The target is a bacterial STAS/SEC14 domain-containing protein, with the sequence MEETKFKLWYDEKEGVLRSEIYKKFDIETLEEYFAEISKFTPEQQHYIIGWVFCDAQQMPDKDARMLAKEKFKTAHFKKIANLGAKPIVRMVSNIIMIAVGKGKDNKYFESEEDALAWIRAEKEKDKKAQAS

The starting design is a 68-residue minibinder: GLKKKLLKALENLPEKEKDEAIDIIFDVVDNIDSDDLEVVLEAIFKQLSKEMPDRAFLFKYVYNNPYL

The two are predicted to dock like this:
């Protein structure tokens, strides 16, 4: 019986790609995760809301962190709102995002309501920047 | 807090020094037997001050004066 590692789906109402991660991000899980991400259009990938659950709170190994850095560098993500991560996990993830020049595009929230509010605000900023 | 100051300092480093600092940070994280953020942060600032002597003043100063 295969255990679920993560779930990904596009929320049409909010216009966000939703992510729930349940297992440690090892090399295999990272490759599968980004392979599934690539099935969405680049536009659908712009705004992400992701939950970190269960074994996903475990720190990825060095090789997995290096692969994550590579994947995030070329990803289509504009803004990522994260939920559920322990404080140390938040710090590690922020450092990885800083390493790829996307540190300001990755935030952590205590509630889904706050995460969605931030995403909506960032979408409005992007619309105004395009109209300028 | 100390986490925010570390992250801002990293973001403002030139690329080569940023990569060096990040490697040092992850060596600390990989070898420490604690998941308490404050314990881990203290170890990180200590190791960065030791291994990046050209930047030691910045890391040592920020650690010793968390209210700056």
């Amino acid at each position: 019986m295969e255990e679920t590692k993560f779930k990904l789906w596009y929320d049409e109402k909010e216009g966000v790609l939703r992510s729930e991660i349940y297992k440690k991000f090892d090399i295999e899980t990272l490759e599968e995760y980004f392979a599934e991400i690539s099935k969405f259009t680049p536009e659908q990938q712009h705004y992400i809301i992701g939950w970190v659950f269960c074994d996903a709170q475990q720190m990825p190994d060095k090789d997995a962190r290096m692969l994550a850095k590579e994947k995030f560098k070329t990803a289509h993500f504009k803004k990522i709102a994260n939920l559920g991560a322990k404080p140390i996990v938040r710090m590690v993830s922020n450092i990885i995002m800083i390493a790829v020049g996307k540190g300001k595009d990755n935030k952590y929230f205590e509630s889904e309501e706050d995460a969605l509010a931030w995403i909506r605000a960032e979408k409005e900023k992007d619309k105004k920047a395009q109209a300028s | 807090g100390l986490k925010k100051k570390l992250l801002k300092a990293l973001e403002n480093l030139p690329e080569k020094e940023k990569d060096e600092a990040i490697d040092i940070i992850f060596d600390v994280v990989d070898n420490i037997d604690s998941d308490d953020l404050e314990v881990v942060l203290e170890a990180i600032f200590k190791q960065l001050s030791k291994e990046m002597p050209d930047r030691a003043f910045l890391f040592k100063y920020v650690y010793n004066n968390p209210y700056l």

The site is largely a helical stretch of the target, where P87, I88, M91, V92, I95, I98 and A99 form a nonpolar surface. Around it lie the target's M59, polar N94, and positively charged R65, R90 and K104.

The binder meets this site with three helices. Helix 1 lays K3 against target M91, and L7 and E11 against target I98. Helix 2 sets I22, I25 and F26 on target I95, while V29 touches target M59 and D30 forms a salt bridge with target R65. From helix 3, L37, L41 and I44 gather around target M91, and V40 meets target I88.

All structures and outcomes described here are computed, and none has been measured. Every change is made in the binder, and each design is compared with the working design, the best one up to that point.

## Design 1: Helices 1 and 2 and a loop

With L7F, E11F, I22R and D35N, computed binding goes down sharply. No reliable complex emerges, so only the old contacts offer clues. Binder L7 lay against target N94, I95 and I98, and I22 against target I95 and A99. A rigid ring may crowd the first spot, and arginine brings a charge to the nonpolar second one.

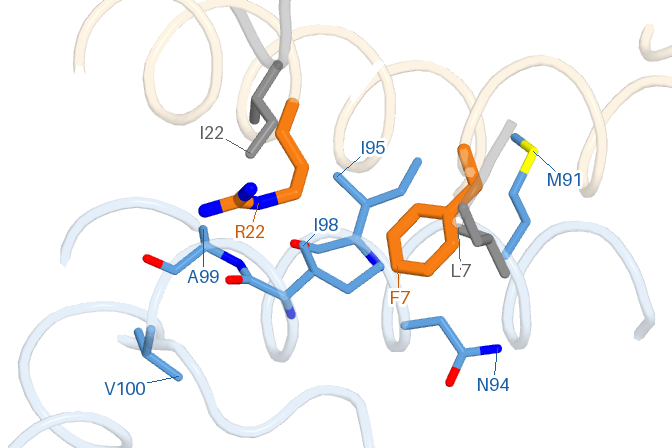
L7F and I22R overlaid on the earlier pose near target I95, I98 and A99, with old side chains gray, new ones orange and target residues blue. Throughout, dashed lines are the polar contacts of just the one model drawn; the text follows the consensus of the predictions, so the two can differ.

## Design 2: Positions 3 and 29

Computed binding goes up with K3E and V29L. Binder E3 keeps the lysine's contact with target M91 and adds a salt bridge to target R90, placing an opposite charge where there was a like one. L29 still meets target M59, with a longer nonpolar side chain. Either change could account for the gain, and both enter the working design.

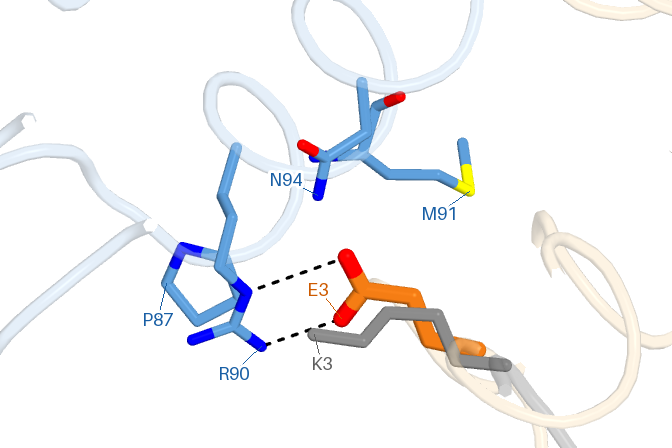
K3E beside target R90 and M91.

## Design 3: Aspartate and tryptophan

E3D and D35W leave computed binding about level. Aspartate, one carbon shorter than glutamate, still touches target M91 but loses the bridge to R90. The loop tryptophan only grazes target M59 and I88. Unless the two changes offset each other, the bridge itself seems dispensable while position 3 stays acidic. Neither change is kept.

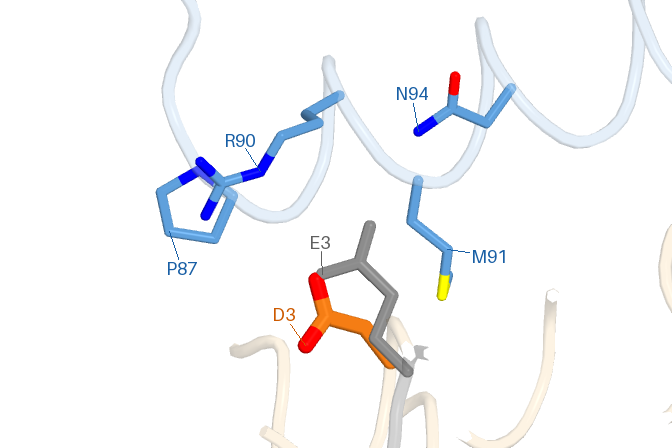
E3D near target R90 and M91.

## Design 4: Around the periphery

The combination of A9V, E15D, S34T and D36N sends computed binding up. Binder E15 only brushed target A99, and none of the four new residues holds a steady contact, so the contacts do not explain the gain. All four changes carry forward.

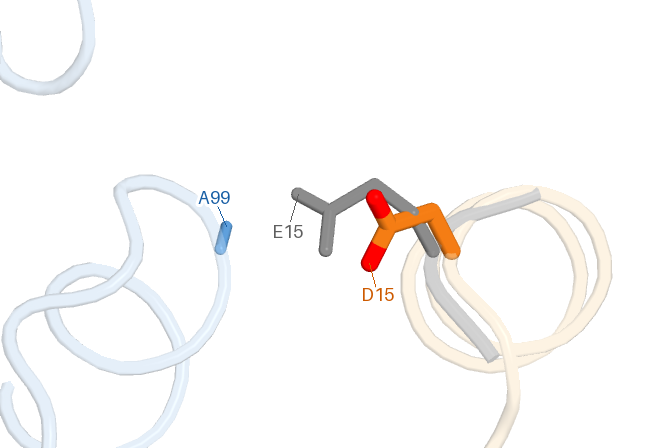
E15D with target A99.

## Design 5: Positions 3 and 44

E3R with I44Y brings a steep fall in computed binding. Arginine keeps the contact with target M91 but cannot form a salt bridge with R90. Binder Y44 loses M91, as does L37, and V40 leaves target I88, although L6 and L29 pick up contacts with those same target residues. The bulky tyrosine may disturb how helix 3 sits, adding to an unfavorable charge at position 3.

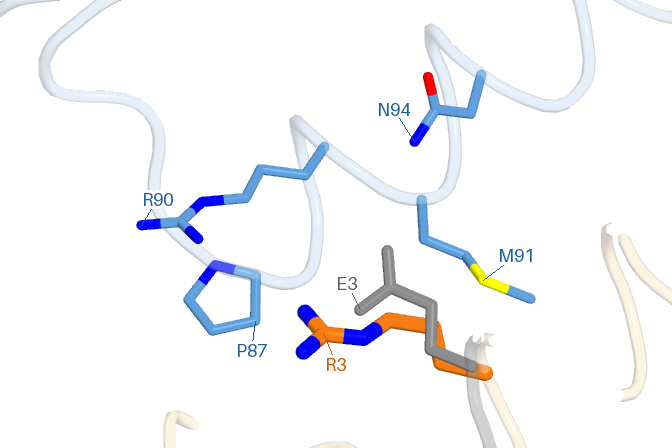
E3R beside target R90 and M91.

## Design 6: Helices 1 and 3

Computed binding drops a long way with E3Q, L7I, E11Q and I44E. Binder I7 and Q11 preserve their predecessors' contacts, while neutral Q3 gives up the bridge to target R90. E44 loses target M91, and L37 and V40 lose the same contacts as in design 5. That repetition suggests isoleucine at position 44 helps seat helix 3, though both designs also alter E3.

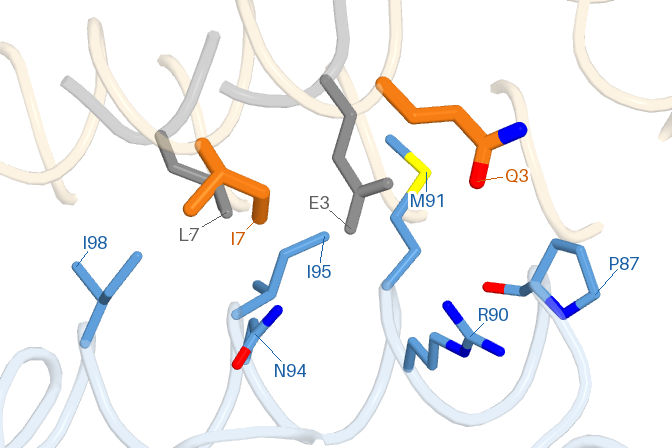
L7I and E3Q with target R90, M91, N94 and I98.

## Design 7: Positions 11, 18 and 30

For E11L, K18Y and D30N, computed binding is far down, and the binder's placement becomes uncertain. Its E11 and K18 both rested on target I98, as long charged side chains can through their carbon stems. D30 paired with target R65. Asparagine keeps aspartate's shape without its charge, a plausible cost, but the other two changes may matter as much.

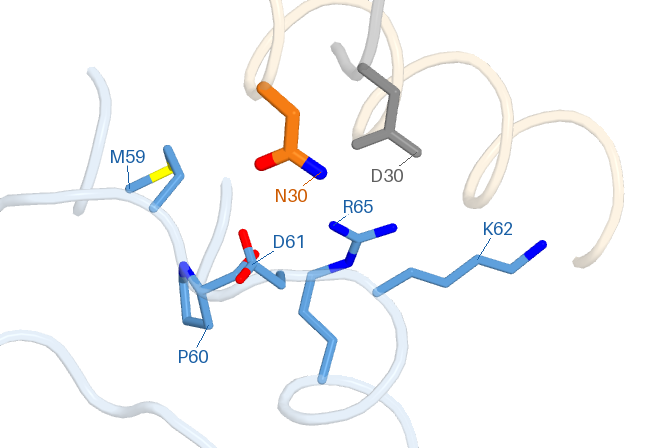
D30N near target K62 and R65.

## Design 8: Two aspartates in helix 1

Pairing E3D with L10D takes computed binding down heavily, leaving no dependable pose. E3D was tolerated in design 3, so suspicion falls on L10D. Binder L10 only lightly touched target I95 and I98, but a charge in such nonpolar surroundings is costly to strip of water. The leucine may also support the binder's own fold.

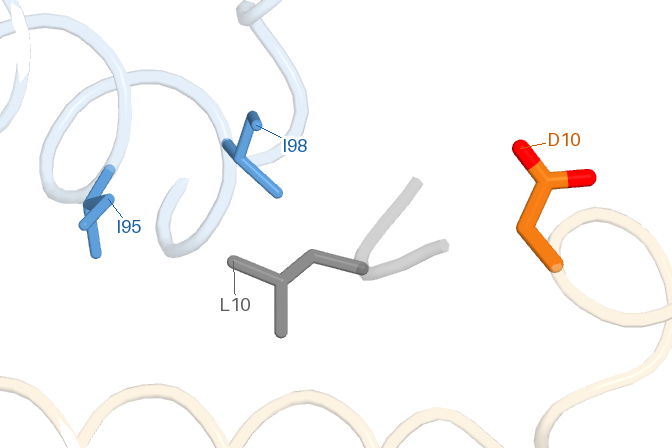
L10D superimposed on the earlier pose, beside target I95 and I98.

## Design 9: Four leucines

L6D, L7F, L10S and L37G produce a large drop in computed binding. The model cannot place this binder with confidence. Its L37 covered target P87, I88 and M91, whereas glycine has no side chain to offer and tends to destabilize helices. With two helix 1 leucines also turned polar and another enlarged, the loss probably has several sources.

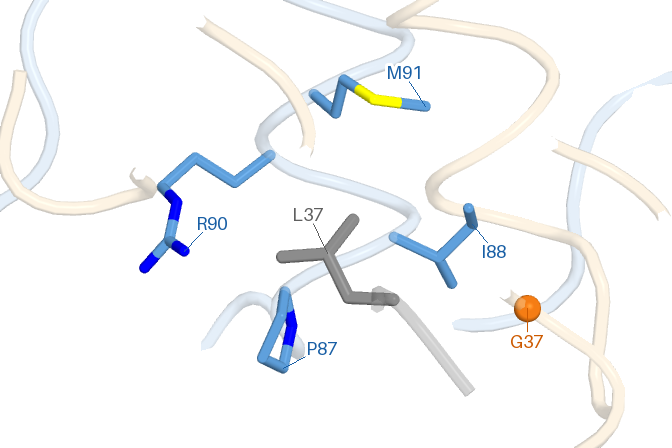
L37G laid over the earlier pose, facing target P87, I88 and M91.

## Design 10: Positions 7 and 10

Computed binding goes well down with L7V and L10Q. Binder V7 still reaches target N94 and I98, and Q10 rests on I98. Elsewhere L6 and D30 gain contacts, but F26 loses target V92, and both L29 and I44 lose target M91. The two helix 1 leucines may therefore set up packing beyond their immediate neighbors.

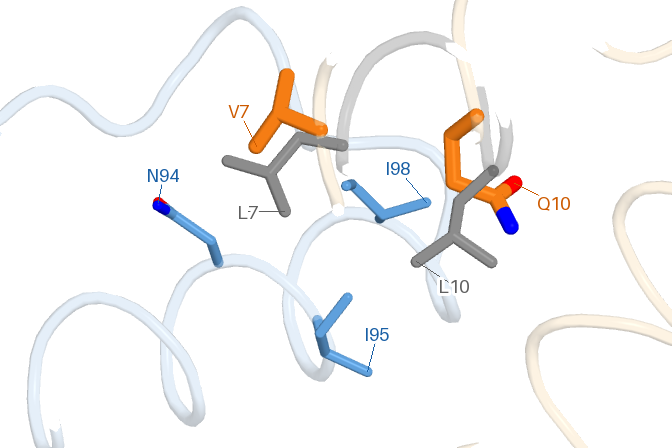
L7V and L10Q against target N94, I95 and I98.

## Design 11: Rearranging charges

Under E3K, L29V, L37D and R55L, computed binding falls far. The binder shifts: K3 has no steady partner, V29 keeps target M59 but not M91, and D37 retains only target I88. Binder L7 also loses target N94, and F26 loses target I95. Position 55 stays out of contact. Likely costs are the reversal of both changes from design 2 and an acid facing a nonpolar patch.

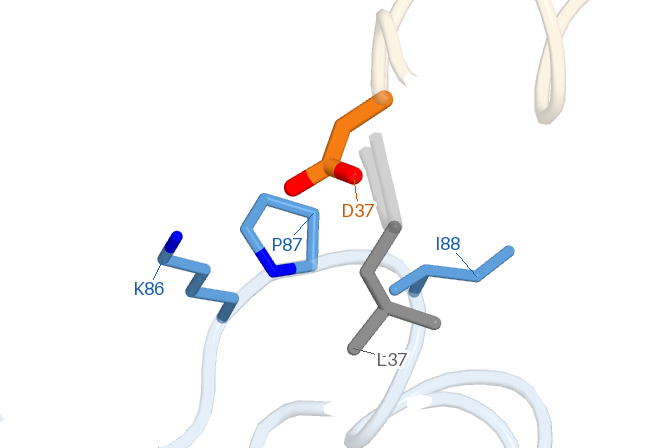
L37D near target P87 and I88, with the old binder laid onto the new pose.

## Design 12: Nonpolar replacements

E11F, L37I and L41W push computed binding strongly down. Binder F11 trades target I98 for K104, W41 stays on target M91, and E3 gains a hydrogen bond to target N94. I37, however, loses steady contact altogether. Isoleucine branches closer to the backbone than leucine, so shape may matter here, although the neighboring tryptophan could also displace it.

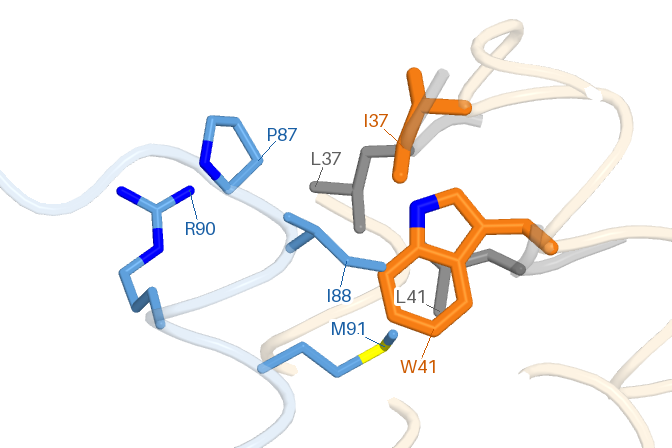
L37I and L41W with target P87, I88 and M91.

## Design 13: Across three helices

A large fall in computed binding follows L7K, I25K, L37F and I44M. No trustworthy pose remains to inspect. The lysines replace binder residues that lay on target I98 and skimmed target I95, perhaps forcing charge into a nonpolar region. The other two changes reshape side chains that met target M91.

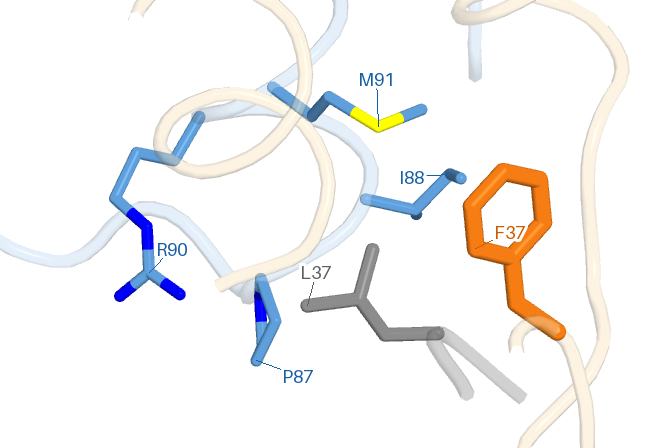
L37F overlaid on the earlier pose near target P87, I88 and M91.

## Design 14: Two valines and a tryptophan

L7V, L10V and I22W lower computed binding greatly, and the predicted complex is unreliable. All three residues remain hydrophobic, so fit is a likelier problem than polarity. Valines have less reach toward target I98 and favor helices less than leucines do, while tryptophan may be too large for the space I22 filled beside target I95 and A99.

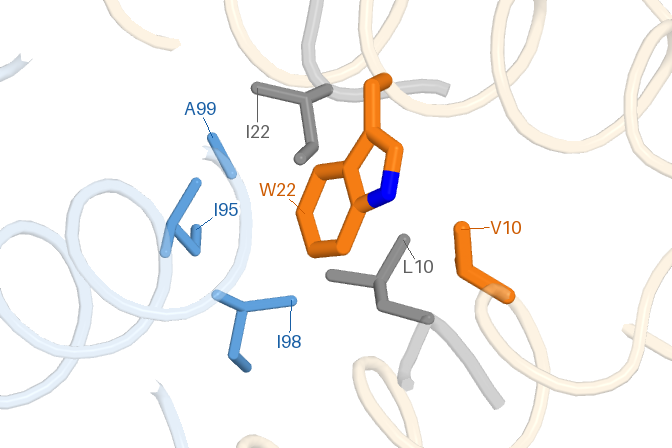
I22W and L10V superimposed on the earlier pose, by target I95, I98 and A99.

## Design 15: Positions 6, 7, 26 and 44

Computed binding plunges with L6R, L7N, F26H and I44G. The binder finds no convincing position. Its F26 spanned target R65, V92 and I95, and histidine offers a smaller, more polar ring. The other changes remove nonpolar side chains near target M91 and I98, so no single cause can be identified.

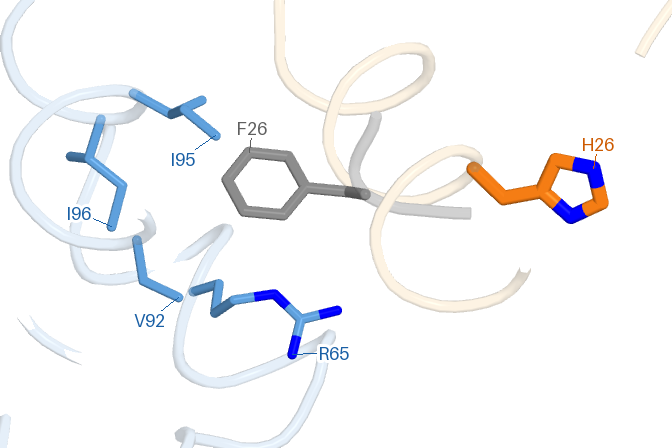
F26H with target R65, V92 and I95.

## Design 16: Positions 3, 22, 26 and 41

With E3V, I22T, F26L and L41Y, computed binding again goes steeply down. Binder T22 keeps both target partners, I95 and A99, but L26 holds only I95, giving up R65 and V92. V3 loses the salt bridge and only grazes target M91, and Y41 has no steady contact. Phenylalanine's broad ring appears to cover ground that leucine cannot, though the thinner packing around M91 may also contribute.

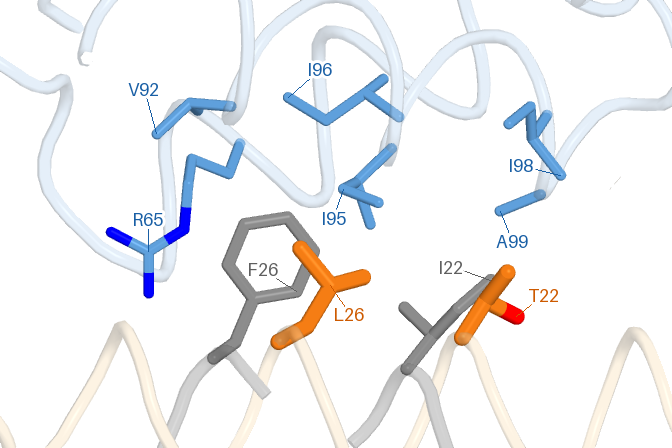
F26L and I22T near target R65, V92, I95 and A99.

## Design 17: Positions 3, 10 and 30

E3Y, L10V and D30E leave computed binding much lower, with no well-defined pose. Tyrosine removes the negative charge facing target R90, and valine shortens the side chain near target I95. Glutamate keeps the charge that paired with target R65, but its extra length could alter the geometry. Their separate effects are unknown.

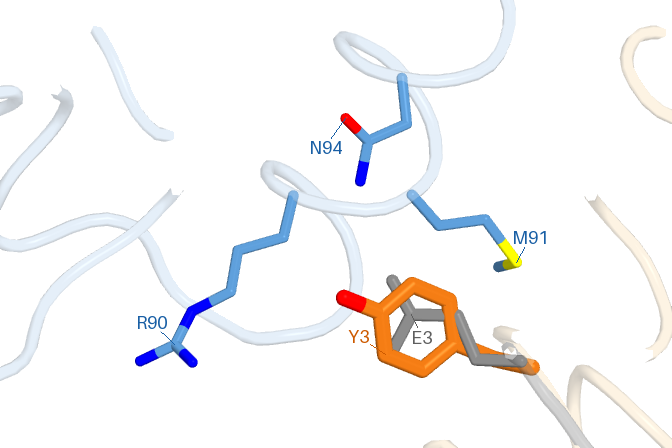
E3Y beside target R90, M91 and N94.

## Design 18: Three polar replacements

I25S, I32S and F57D move computed binding up. Binder I25 was only brushing target I95, the other two had no steady contact, and none of the replacements has one. Elsewhere, E11 gains target K104, while V40 and I44 lose target I88 and M91, suggesting those two contacts are expendable. The contacts do not readily explain the improvement. All three changes join the working design.

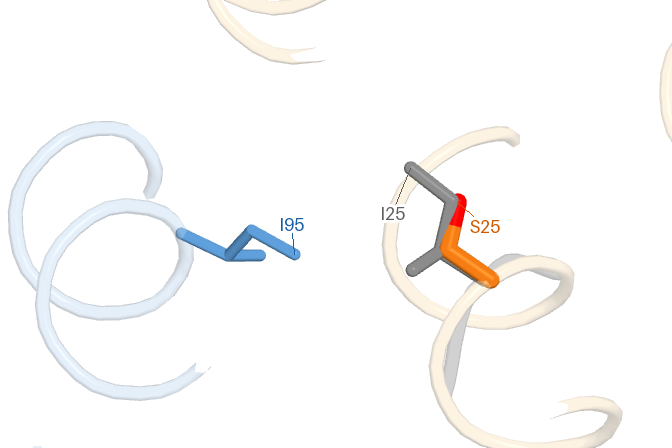
I25S near target I95.

## Design 19: Positions 3, 11, 22 and 37

Computed binding goes down markedly with E3R, E11A, I22T and L37F. Binder R3 now holds a positive charge close to target R90, which should repel it. A11 loses target K104, T22 loses target A99, and F37 exchanges target M91 for I88. Repulsion and reduced coverage could both contribute.

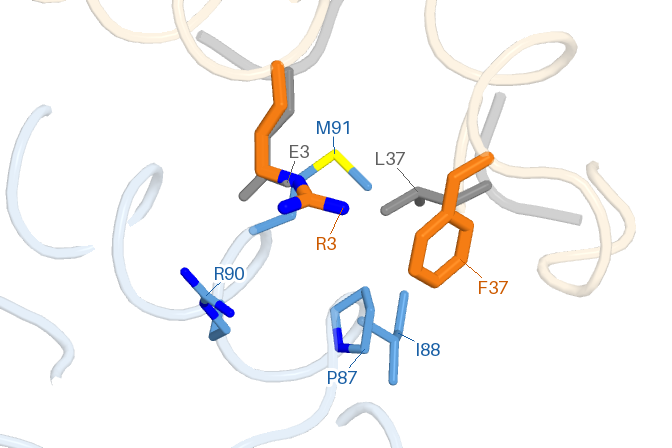
L37F and E3R with target P87, I88, R90 and M91.

## What the target wants

The best design overall is design 18, with computed binding far above the start and a confidently predicted interface. It carries K3E, A9V, E15D, I25S, V29L, I32S, S34T, D36N and F57D.

Its sequence is GLEKKLLKVLENLPDKEKDEAIDISFDVLDNSDTDNLEVVLEAIFKQLSKEMPDRADLFKYVYNNPYL

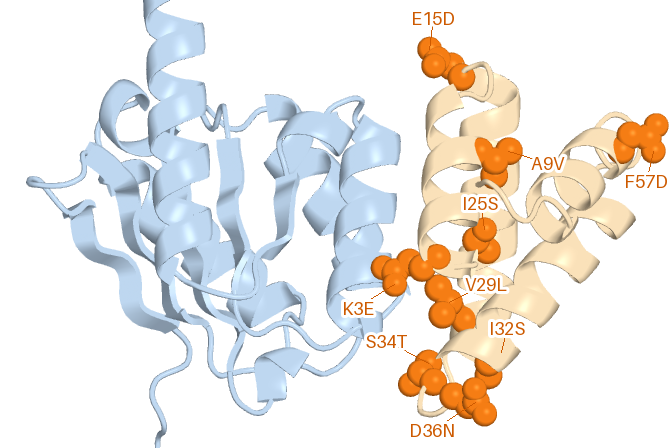
The final complex, with the target pale blue, the binder pale orange and the side chains that differ from the start shown as orange spheres.

The predictions favor a closely fitted nonpolar center. On the binder, that means leucines at 7 and 10 and isoleucine at 22 around target I95, phenylalanine at 26 across target R65, V92 and I95, and leucines at 29, 37 and 41 around target M91. At the rim, they favor acidic residues at 3 and 30, facing target R90 and R65, and the long side chains of E11 and K18 on target I98. Binder T34 adds a contact with target I88, and polar residues are accepted at 25, 32 and 57.

The predictions argue against a positive charge at position 3, polar or charged residues in the center, and swaps that resize its side chains, even when these remain hydrophobic. I44 also seems worth keeping, perhaps to support helix 3. Because the changes came in groups, the evidence for this overall pattern is stronger than for any single position.